# Mutating a nanobody against a bacterial glutathione peroxidase

A tryptophan stood out on the surface of this bacterial glutathione peroxidase, set in a loop just after an arginine, an isoleucine and a glutamate. Its broad ring and the nearby charges lay in the site addressed by a 122-residue nanobody, which a script mutated one variant at a time. Every complex described here was a model, and every binding outcome was predicted from those models rather than measured.

Target sequence: MSIYEIIVQKQDGTDQSMSDFQGQVLLVVNTAPGCGLAPQYKELQELYDIYKDKGFVVLDFPCNQFLNQAPGSDEEINQTCSLTYGTSFPRFAKIEVNGAGASPLYRYLKKEKSTLLGGRIEWNFTKFLVDRQGRVVKRYLPTTSPLKLKEDIELYLEK

Starting nanobody: QVQLVESGGGSVQPGGSLRLSCVVSGYTFIKLSTGWFRQVPGKGLEWVSGIYTIDSDTYYADSVKGRFTISQDNAKNTVYLQMNSLKPEDTAMYYCAALFLDERRAEMYEYWGKGTQVTVSS

Modelled complex:
Amino acid sequence: MSIYEIIVQKQDGTDQSMSDFQGQVLLVVNTAPGCGLAPQYKELQELYDIYKDKGFVVLDFPCNQFLNQAPGSDEEINQTCSLTYGTSFPRFAKIEVNGAGASPLYRYLKKEKSTLLGGRIEWNFTKFLVDRQGRVVKRYLPTTSPLKLKEDIELYLEK
Amino acid sequence: QVQLVESGGGSVQPGGSLRLSCVVSGYTFIKLSTGWFRQVPGKGLEWVSGIYTIDSDTYYADSVKGRFTISQDNAKNTVYLQMNSLKPEDTAMYYCAALFLDERRAEMYEYWGKGTQVTVSS
Repeated sequence: MSIYEIIVQKQDGTDQSMSDFQGQVLLVVNTAPGCGLAPQYKELQELYDIYKDKGFVVLDFPCNQFLNQAPGSDEEINQTCSLTYGTSFPRFAKIEVNGAGASPLYRYLKKEKSTLLGGRIEWNFTKFLVDRQGRVVKRYLPTTSPLKLKEDIELYLEK
Repeated sequence: QVQLVESGGGSVQPGGSLRLSCVVSGYTFIKLSTGWFRQVPGKGLEWVSGIYTIDSDTYYADSVKGRFTISQDNAKNTVYLQMNSLKPEDTAMYYCAALFLDERRAEMYEYWGKGTQVTVSS
């Protein structure tokens, strides 16, 4: 199974195929605007601004499973993230990342980069890096600053 | 100050049972998970079992699946390890450890107890 066979839901409720991102390096992040790690939104935007014209994109998946830190509708989340953190990278409909209701994308990502504890997503702002061929190449802890990923992003942009 | 205190260790014959407890106190950070590790003298530390705080989801090393059960009582800040069908190979010092998240500083911290001895011998 390829990541490009996976369908995700946009905030307007319509479907989008992950194949739309074929050939790009992807940073897939589960997010929450109410989280104490939310300052990472600005760092993610900085990465996007630096690398977007070189084939890089940040894919933002809001998730409320960690202490209800992403409450409200998709519209409210989008307004908060845009107004408070100035983000312009693609943001998708709110999803679950763990449990029986986990998004198909997150079931795939966890299988490709599992951890000692079964691949469970640890918290908001867990990051997965996907190369231009759709291979999940690295997973980063919630506490890893997005700006520390620059070297990895540049490496996979050159491939 | 964060403290993890294990109890419930002791000596039992093969086939016996013990229940370990880990009481976690003194934290202001978010506790993500608690786990049990064990160490046989002269060998490295071995992960045994883990439990996530939020939803009580559980994980086990292959060597203990079906024999050990981890559980928690979040109201008492206590994590338990029920150890059944004990074997001499389970003899070790057992440690609990907890993983915490400090959202303000964007840091994760790992705290350990001092351990409780489990001895399985005839």

Residues are numbered sequentially along each chain, not by an antibody scheme. In the starting model, the nanobody's Ile30, Leu32, Ile54 and Leu101 gathered around that tryptophan, the target's Trp123. The nanobody's Asp55 and Asp57 formed salt bridges with target Arg120, while its Glu103 hydrogen-bonded to target Gln69, Trp123 and the backbone of Gly36. Each variant was built on the baseline, meaning the best design so far, and compared with it.

## Phe29 to Gly, Lys31 to Leu and Tyr109 to Lys

Changing Phe29 to Gly and Lys31 to Leu in CDR1, with Tyr109 to Lys in CDR3, left performance about level in silico. None of these positions held a lasting contact with the target before or after, which probably explains why such drastic swaps mattered so little. The starting design remained the baseline.

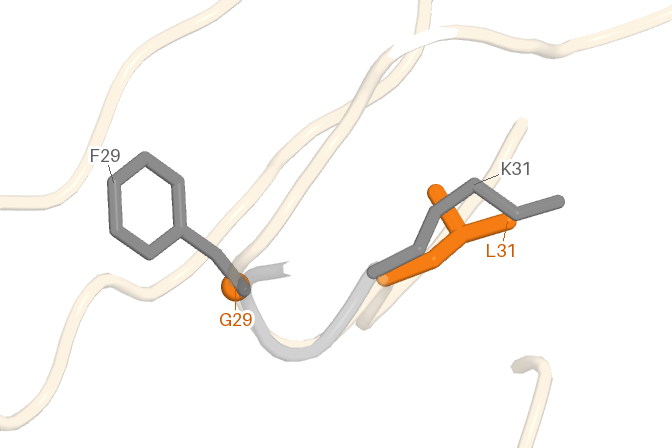
Phe29 to Gly and Lys31 to Leu, with no target residue near enough to draw; close-ups show old side chains in gray, new ones in orange and target residues in blue. Only one of the repeated predictions is pictured each time, with dashes for its possible hydrogen bonds; a bond that most other predictions lack is treated as absent in the text.

## Met108 to Arg

The variant with Met108 to Arg in CDR3 outperformed the baseline in silico. Methionine had rested against the target's Thr143. Arginine kept that contact, reached Leu141 and formed a salt bridge with Glu122, which the nanobody's Leu32 now also touched. Giving the target's glutamate a positive partner was the likely benefit, and this variant became the baseline.

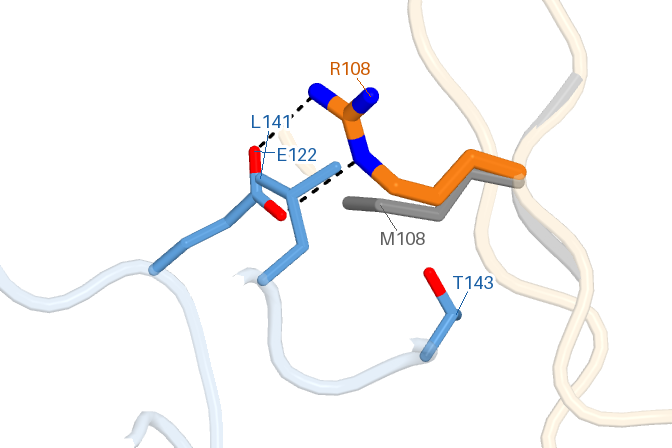
Met108 to Arg, shown with target Glu122, Leu141 and Thr143.

## Lys31 to Leu, Leu99 to Arg and Leu101 to Ile

Lys31 to Leu in CDR1, combined with Leu99 to Arg and Leu101 to Ile in CDR3, also outperformed in silico. Position 31 still made no contact. Leu99 had only grazed the target's Glu122, and Arg99 found no stable partner in this model. Ile101 stayed against target Trp123 and added Thr143, which the nanobody's Arg108 gave up. Isoleucine branches closer to the backbone than leucine and may have fitted this spot better, but no single mutation could be credited. All three were carried forward.

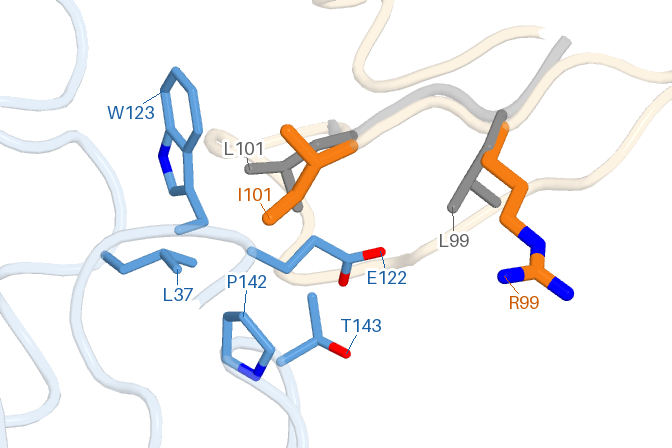
Leu101 to Ile and Leu99 to Arg, near target Glu122, Trp123, Pro142 and Thr143.

## Tyr52 to Leu

With Tyr52 to Leu in CDR2, the nanobody underperformed in silico. In the baseline, the tyrosine lay against the target's Arg120 and hydrogen-bonded to the backbone of Glu122. Leucine still touched Arg120 but had no polar group for that bond, a plausible cause of the decline. Tyr52 stayed.

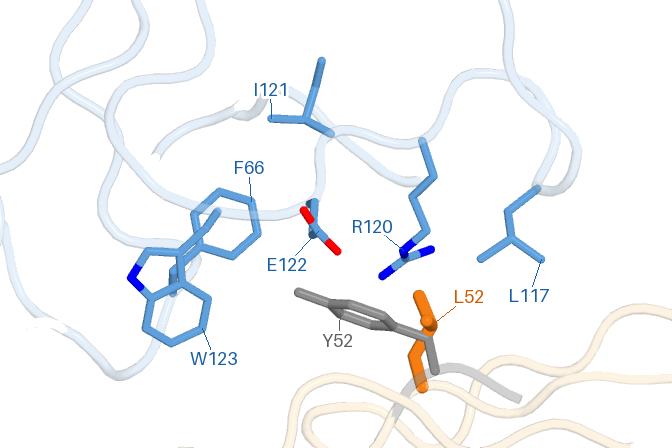
Tyr52 to Leu, beside target Arg120, Ile121, Glu122 and Trp123.

## Arg108 to Met

Returning Arg108 to Met outperformed the baseline in silico and was kept. Arginine had touched the target's Leu141 and paired with Glu122. Methionine settled along Leu141, Pro142 and Thr143, while the nanobody's Arg99 took over the salt bridge to Glu122.

The same swap had thus been favored in both directions, in different backgrounds. A reasonable reading is that Glu122 needed only one positive partner. Once Arg99 could supply it, position 108 was better spent on a flexible, nonpolar side chain suited to the neighboring patch.

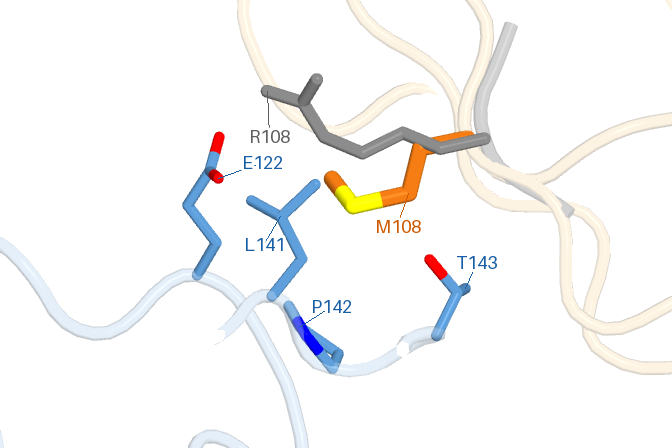
Arg108 to Met, shown with target Glu122, Leu141, Pro142 and Thr143.

## Ile101 to Leu, Tyr109 to Lys and Glu110 to Tyr

Three CDR3 mutations, Ile101 to Leu, Tyr109 to Lys and Glu110 to Tyr, together underperformed by a wide margin in silico. Leu101 kept the target's Trp123 but lost Thr143, and positions 109 and 110 stayed out of contact. Elsewhere, the nanobody's Ile54 and Glu103 stopped nestling against Trp123, and its Trp47 left target Leu116, although a few new contacts appeared. A looser fit around the tryptophan may have been responsible, but the blame could not be assigned to one mutation. The baseline was unchanged.

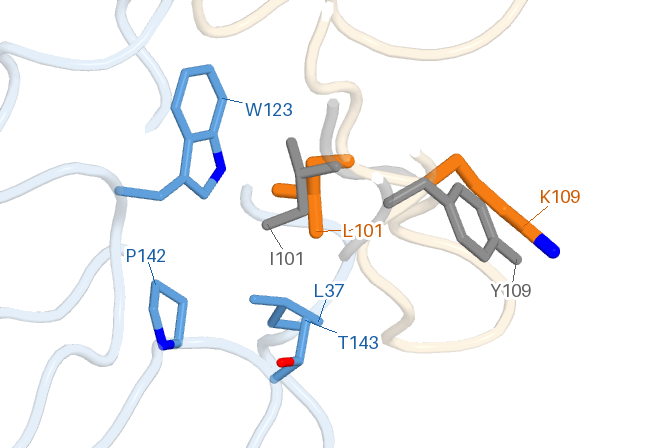
Ile101 to Leu and Tyr109 to Lys, with target Leu37, Trp123, Pro142 and Thr143.

## Glu107 to Lys

Glu107 to Lys in CDR3 performed on a par with the baseline in silico. Both side chains merely brushed the target's Thr143, so even a charge reversal seemed to count for little at this edge of the interface. The mutation was not adopted.

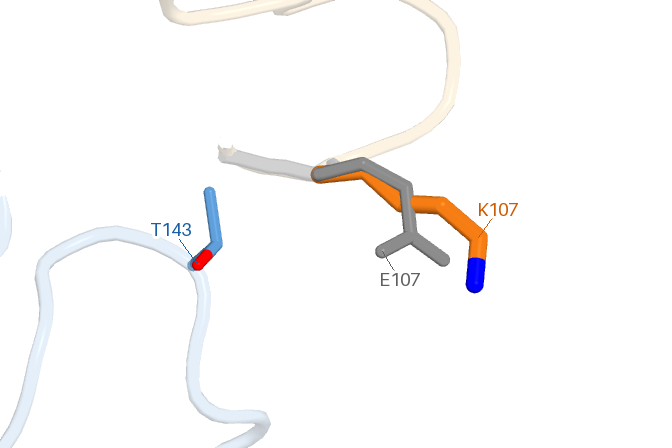
Glu107 to Lys, next to target Thr143.

## Ile54 to Leu and Ala106 to Ser

Pairing Ile54 to Leu in CDR2 with Ala106 to Ser in CDR3 gave a variant that outperformed in silico. Leu54 touched the target's Leu67 and Trp123, just as isoleucine had. Ala106 had skimmed target Leu37 and Thr143, and serine added only a faint contact with Gln40. These small differences did not explain the gain or show which mutation produced it. Both entered the baseline.

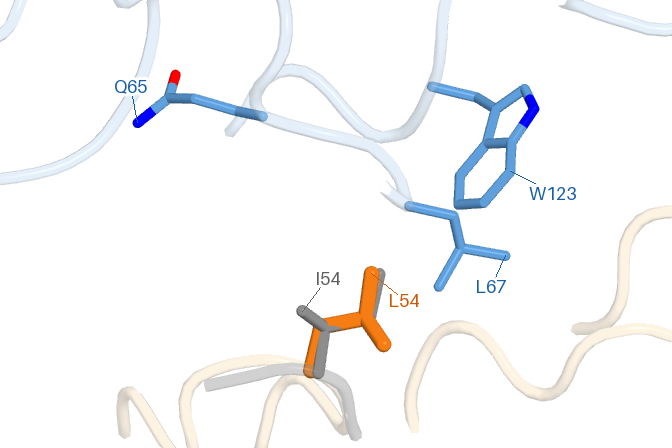
Ile54 to Leu, shown with target Gln65, Leu67 and Trp123.

## Arg99 to Leu

On its own, Arg99 to Leu in CDR3 underperformed heavily in silico. The salt bridge to the target's Glu122 disappeared, and leucine made no lasting contact in its place. The nanobody's Trp47 and Tyr59 also lost touch with target Leu116 and Gly118, respectively. With methionine at 108, no arginine remained there to cover the glutamate, which probably explains the size of the drop. This variant isolated the value of Arg99, which was retained.

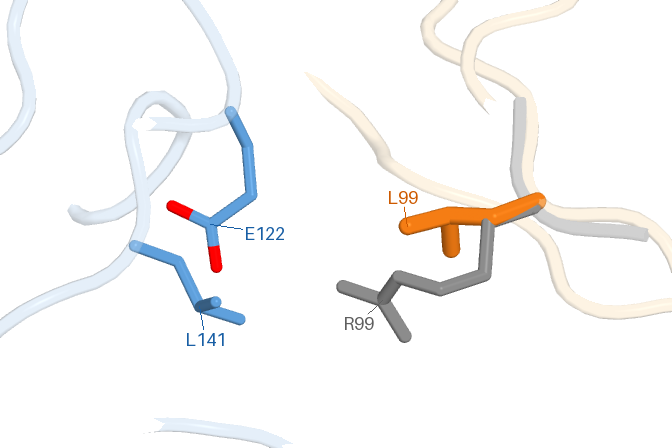
Arg99 to Leu, near target Glu122 and Leu141.

## Tyr52 to Phe

The conservative CDR2 mutation Tyr52 to Phe underperformed in silico and was set aside. Phenylalanine lay against the target's Leu117, Arg120 and Glu122, but without a hydroxyl it could not bond to the Glu122 backbone. The nanobody's Tyr59 also lost its hydrogen bond to Arg120, and its Leu54 slipped off Trp123. The ring alone was apparently not enough.

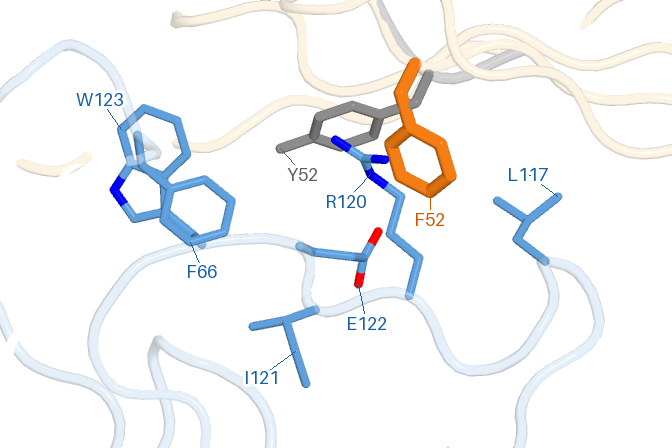
Tyr52 to Phe, among target Leu117, Arg120, Glu122 and Trp123.

## Tyr52 to Lys and Arg99 to Gly

In silico, Tyr52 to Lys in CDR2 with Arg99 to Gly in CDR3 severely underperformed. The modelling gave no reliable placement for this nanobody, so its contacts could not be read. The mutations removed both the hydrogen bond and the salt bridge to the target's Glu122, and lysine may have brought an unwelcome positive charge near target Arg120. Neither was kept.

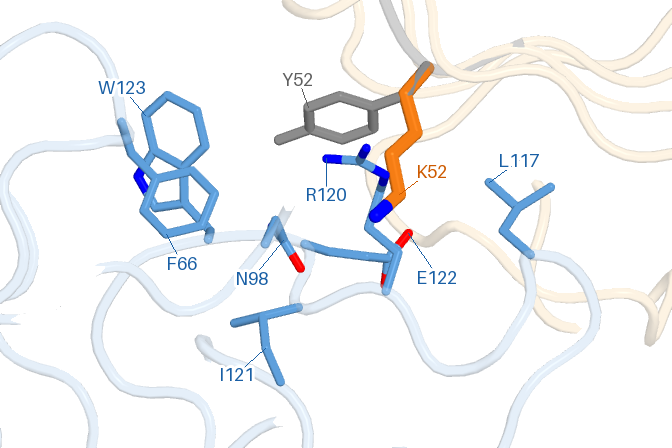
Tyr52 to Lys, with the variant laid onto the earlier design's pose beside target Arg120, Glu122 and Trp123.

## Tyr59 to Gln and Met108 to Thr

Tyr59 to Gln in CDR2 and Met108 to Thr in CDR3 jointly underperformed by a large margin in silico. Tyrosine had covered the target's Leu117 and Gly118 and hydrogen-bonded to Arg120. Glutamine still touched Leu117 and bonded to the backbone of Leu117 and Gly118, but lost Arg120. The shorter threonine reached only target Thr143, leaving Leu141 and Pro142. Either loss could have outweighed the new hydrogen bonds, and the baseline stood.

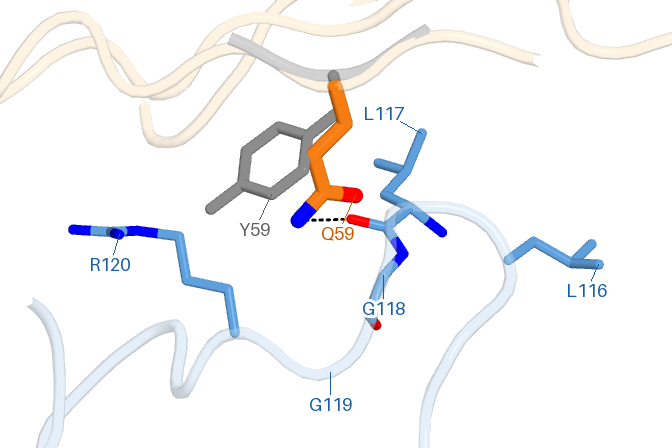
Tyr59 to Gln, along target Leu116, Leu117, Gly118 and Arg120.

## Tyr59 to Phe and Arg99 to Lys

A milder pair, Tyr59 to Phe in CDR2 and Arg99 to Lys in CDR3, underperformed in silico. Phe59 preserved the contacts with target Leu117 and Gly118 but not the hydrogen bond to Arg120. Lys99 maintained the salt bridge to target Glu122. The missing hydroxyl was the visible loss, though lysine may also have been a poorer partner than arginine. Both mutations were dropped.

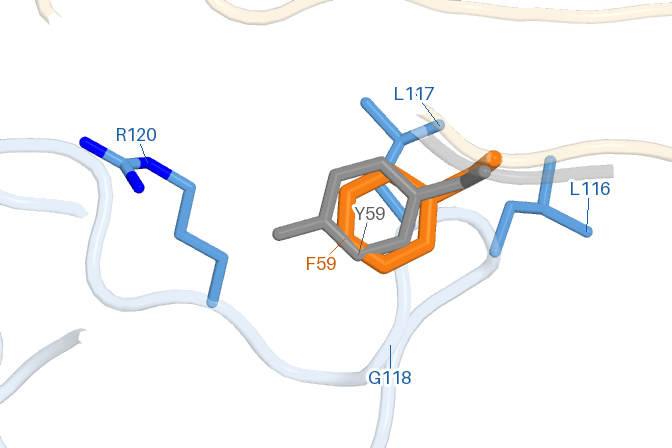
Tyr59 to Phe, shown with target Leu117, Gly118 and Arg120.

## Tyr52 to Gln

Changing Tyr52 to Gln in CDR2 produced a variant that underperformed sharply in silico. Glutamine stayed against the target's Arg120 but, although capable of hydrogen bonding, did not bond to the Glu122 backbone. New contacts from the nanobody's Ile30 to target Leu67 and from its Trp47 to target Leu117 did not compensate. The position seemed to need tyrosine's combination of a rigid ring and a well-placed hydroxyl, and Tyr52 remained.

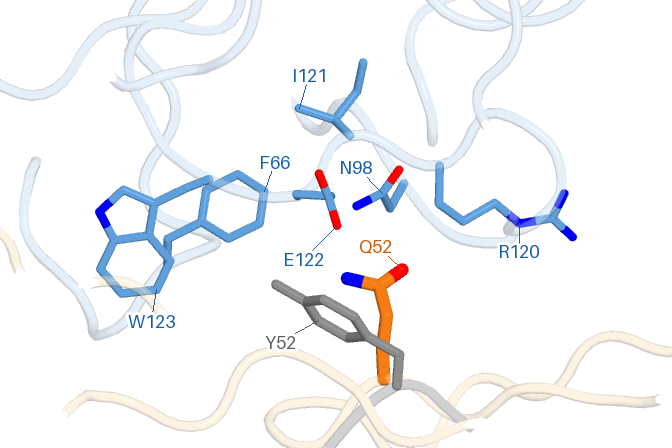
Tyr52 to Gln, near target Phe66, Arg120, Glu122 and Trp123.

## Tyr52 to Leu and Arg99 to Phe

Tyr52 to Leu in CDR2, this time with Arg99 to Phe in CDR3, underperformed greatly in silico. Leu52 again touched the target's Arg120 without bonding to Glu122, while Phe99 met Leu117 and offered no salt bridge. Arg120 also lost its salt bridge from the nanobody's Asp55 and its hydrogen bond from Tyr59. Nonpolar contact appeared to be a poor substitute for this polar network, so the baseline held.

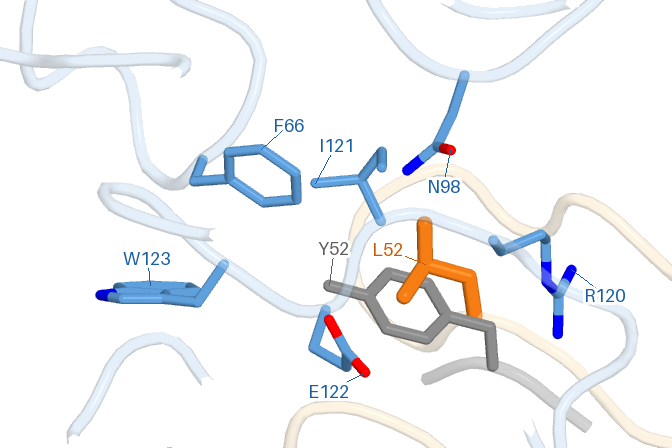
Tyr52 to Leu, shown with target Arg120, Ile121, Glu122 and Trp123.

## Leu54 to Gly

The CDR2 mutation Leu54 to Gly underperformed in silico and was discarded. Leucine had touched the target's Leu67 and Trp123, whereas glycine, with no side chain, reached neither. The nanobody's Ile30 picked up Leu67, but the site evidently favored nonpolar bulk at position 54.

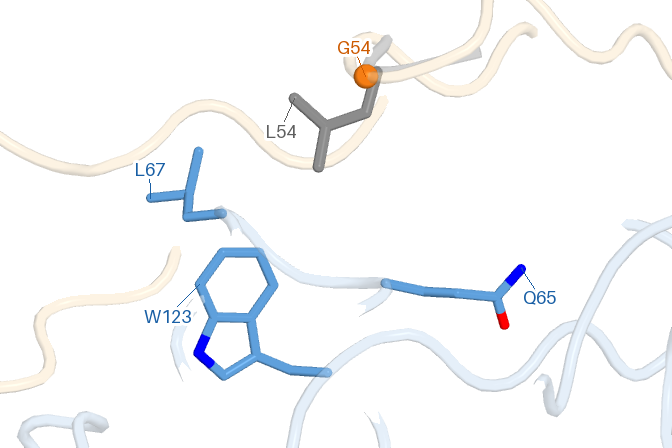
Leu54 to Gly, beside target Gln65, Leu67 and Trp123.

## Tyr59 to Ile

With Tyr59 to Ile in CDR2, the variant underperformed in silico and was not kept. Isoleucine retained the target's Leu117 but lost Gly118 and the hydrogen bond to Arg120. Every replacement tried here had lost that bond, suggesting that tyrosine's reach and hydroxyl both mattered.

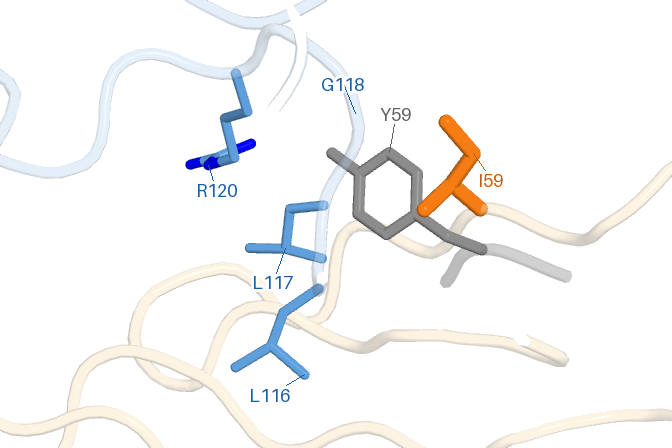
Tyr59 to Ile, next to target Leu116, Leu117, Gly118 and Arg120.

## What the predictions favor at this site

The best design overall was the baseline established by Ile54 to Leu and Ala106 to Ser, which also carried Lys31 to Leu, Leu99 to Arg and Leu101 to Ile. It far outperformed the starting nanobody in silico, and its interface was predicted with confidence.

Final nanobody: QVQLVESGGGSVQPGGSLRLSCVVSGYTFILLSTGWFRQVPGKGLEWVSGIYTLDSDTYYADSVKGRFTISQDNAKNTVYLQMNSLKPEDTAMYYCAARFIDERRSEMYEYWGKGTQVTVSS

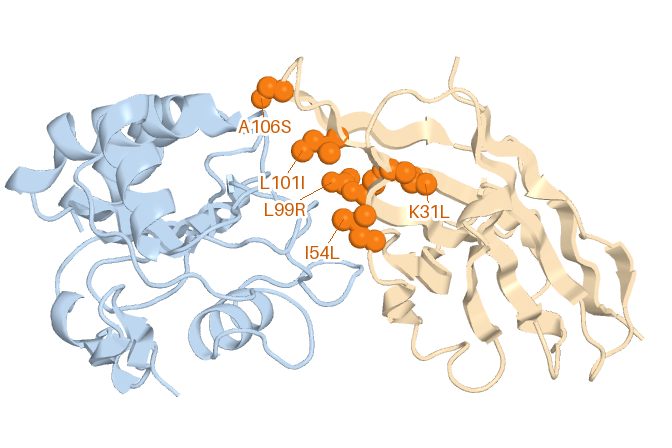
The whole final complex, with the target in pale blue, the nanobody in pale orange and side chains that differ from the start as orange spheres.

The predictions favored pairing the target's charges. Its Glu122 was best served by the nanobody's Arg99, with Tyr52 bonding to the backbone. Its Arg120 was held by Tyr52, Tyr59, Asp55 and Asp57, although those aspartates were never varied.

Around this polar core, the models favored nonpolar side chains. The nanobody's Ile30, Leu32, Leu54 and Ile101 surrounded target Trp123, with the unvaried Glu103 adding hydrogen bonds. Its Met108 covered target Leu141 through Thr143, and framework residues Phe37 and Trp47 met target Leu116.

The predictions argued against replacing Tyr52 or Tyr59, leaving target Glu122 without a positive partner, stripping the side chain from position 54, or keeping arginine at 108 once Arg99 was present.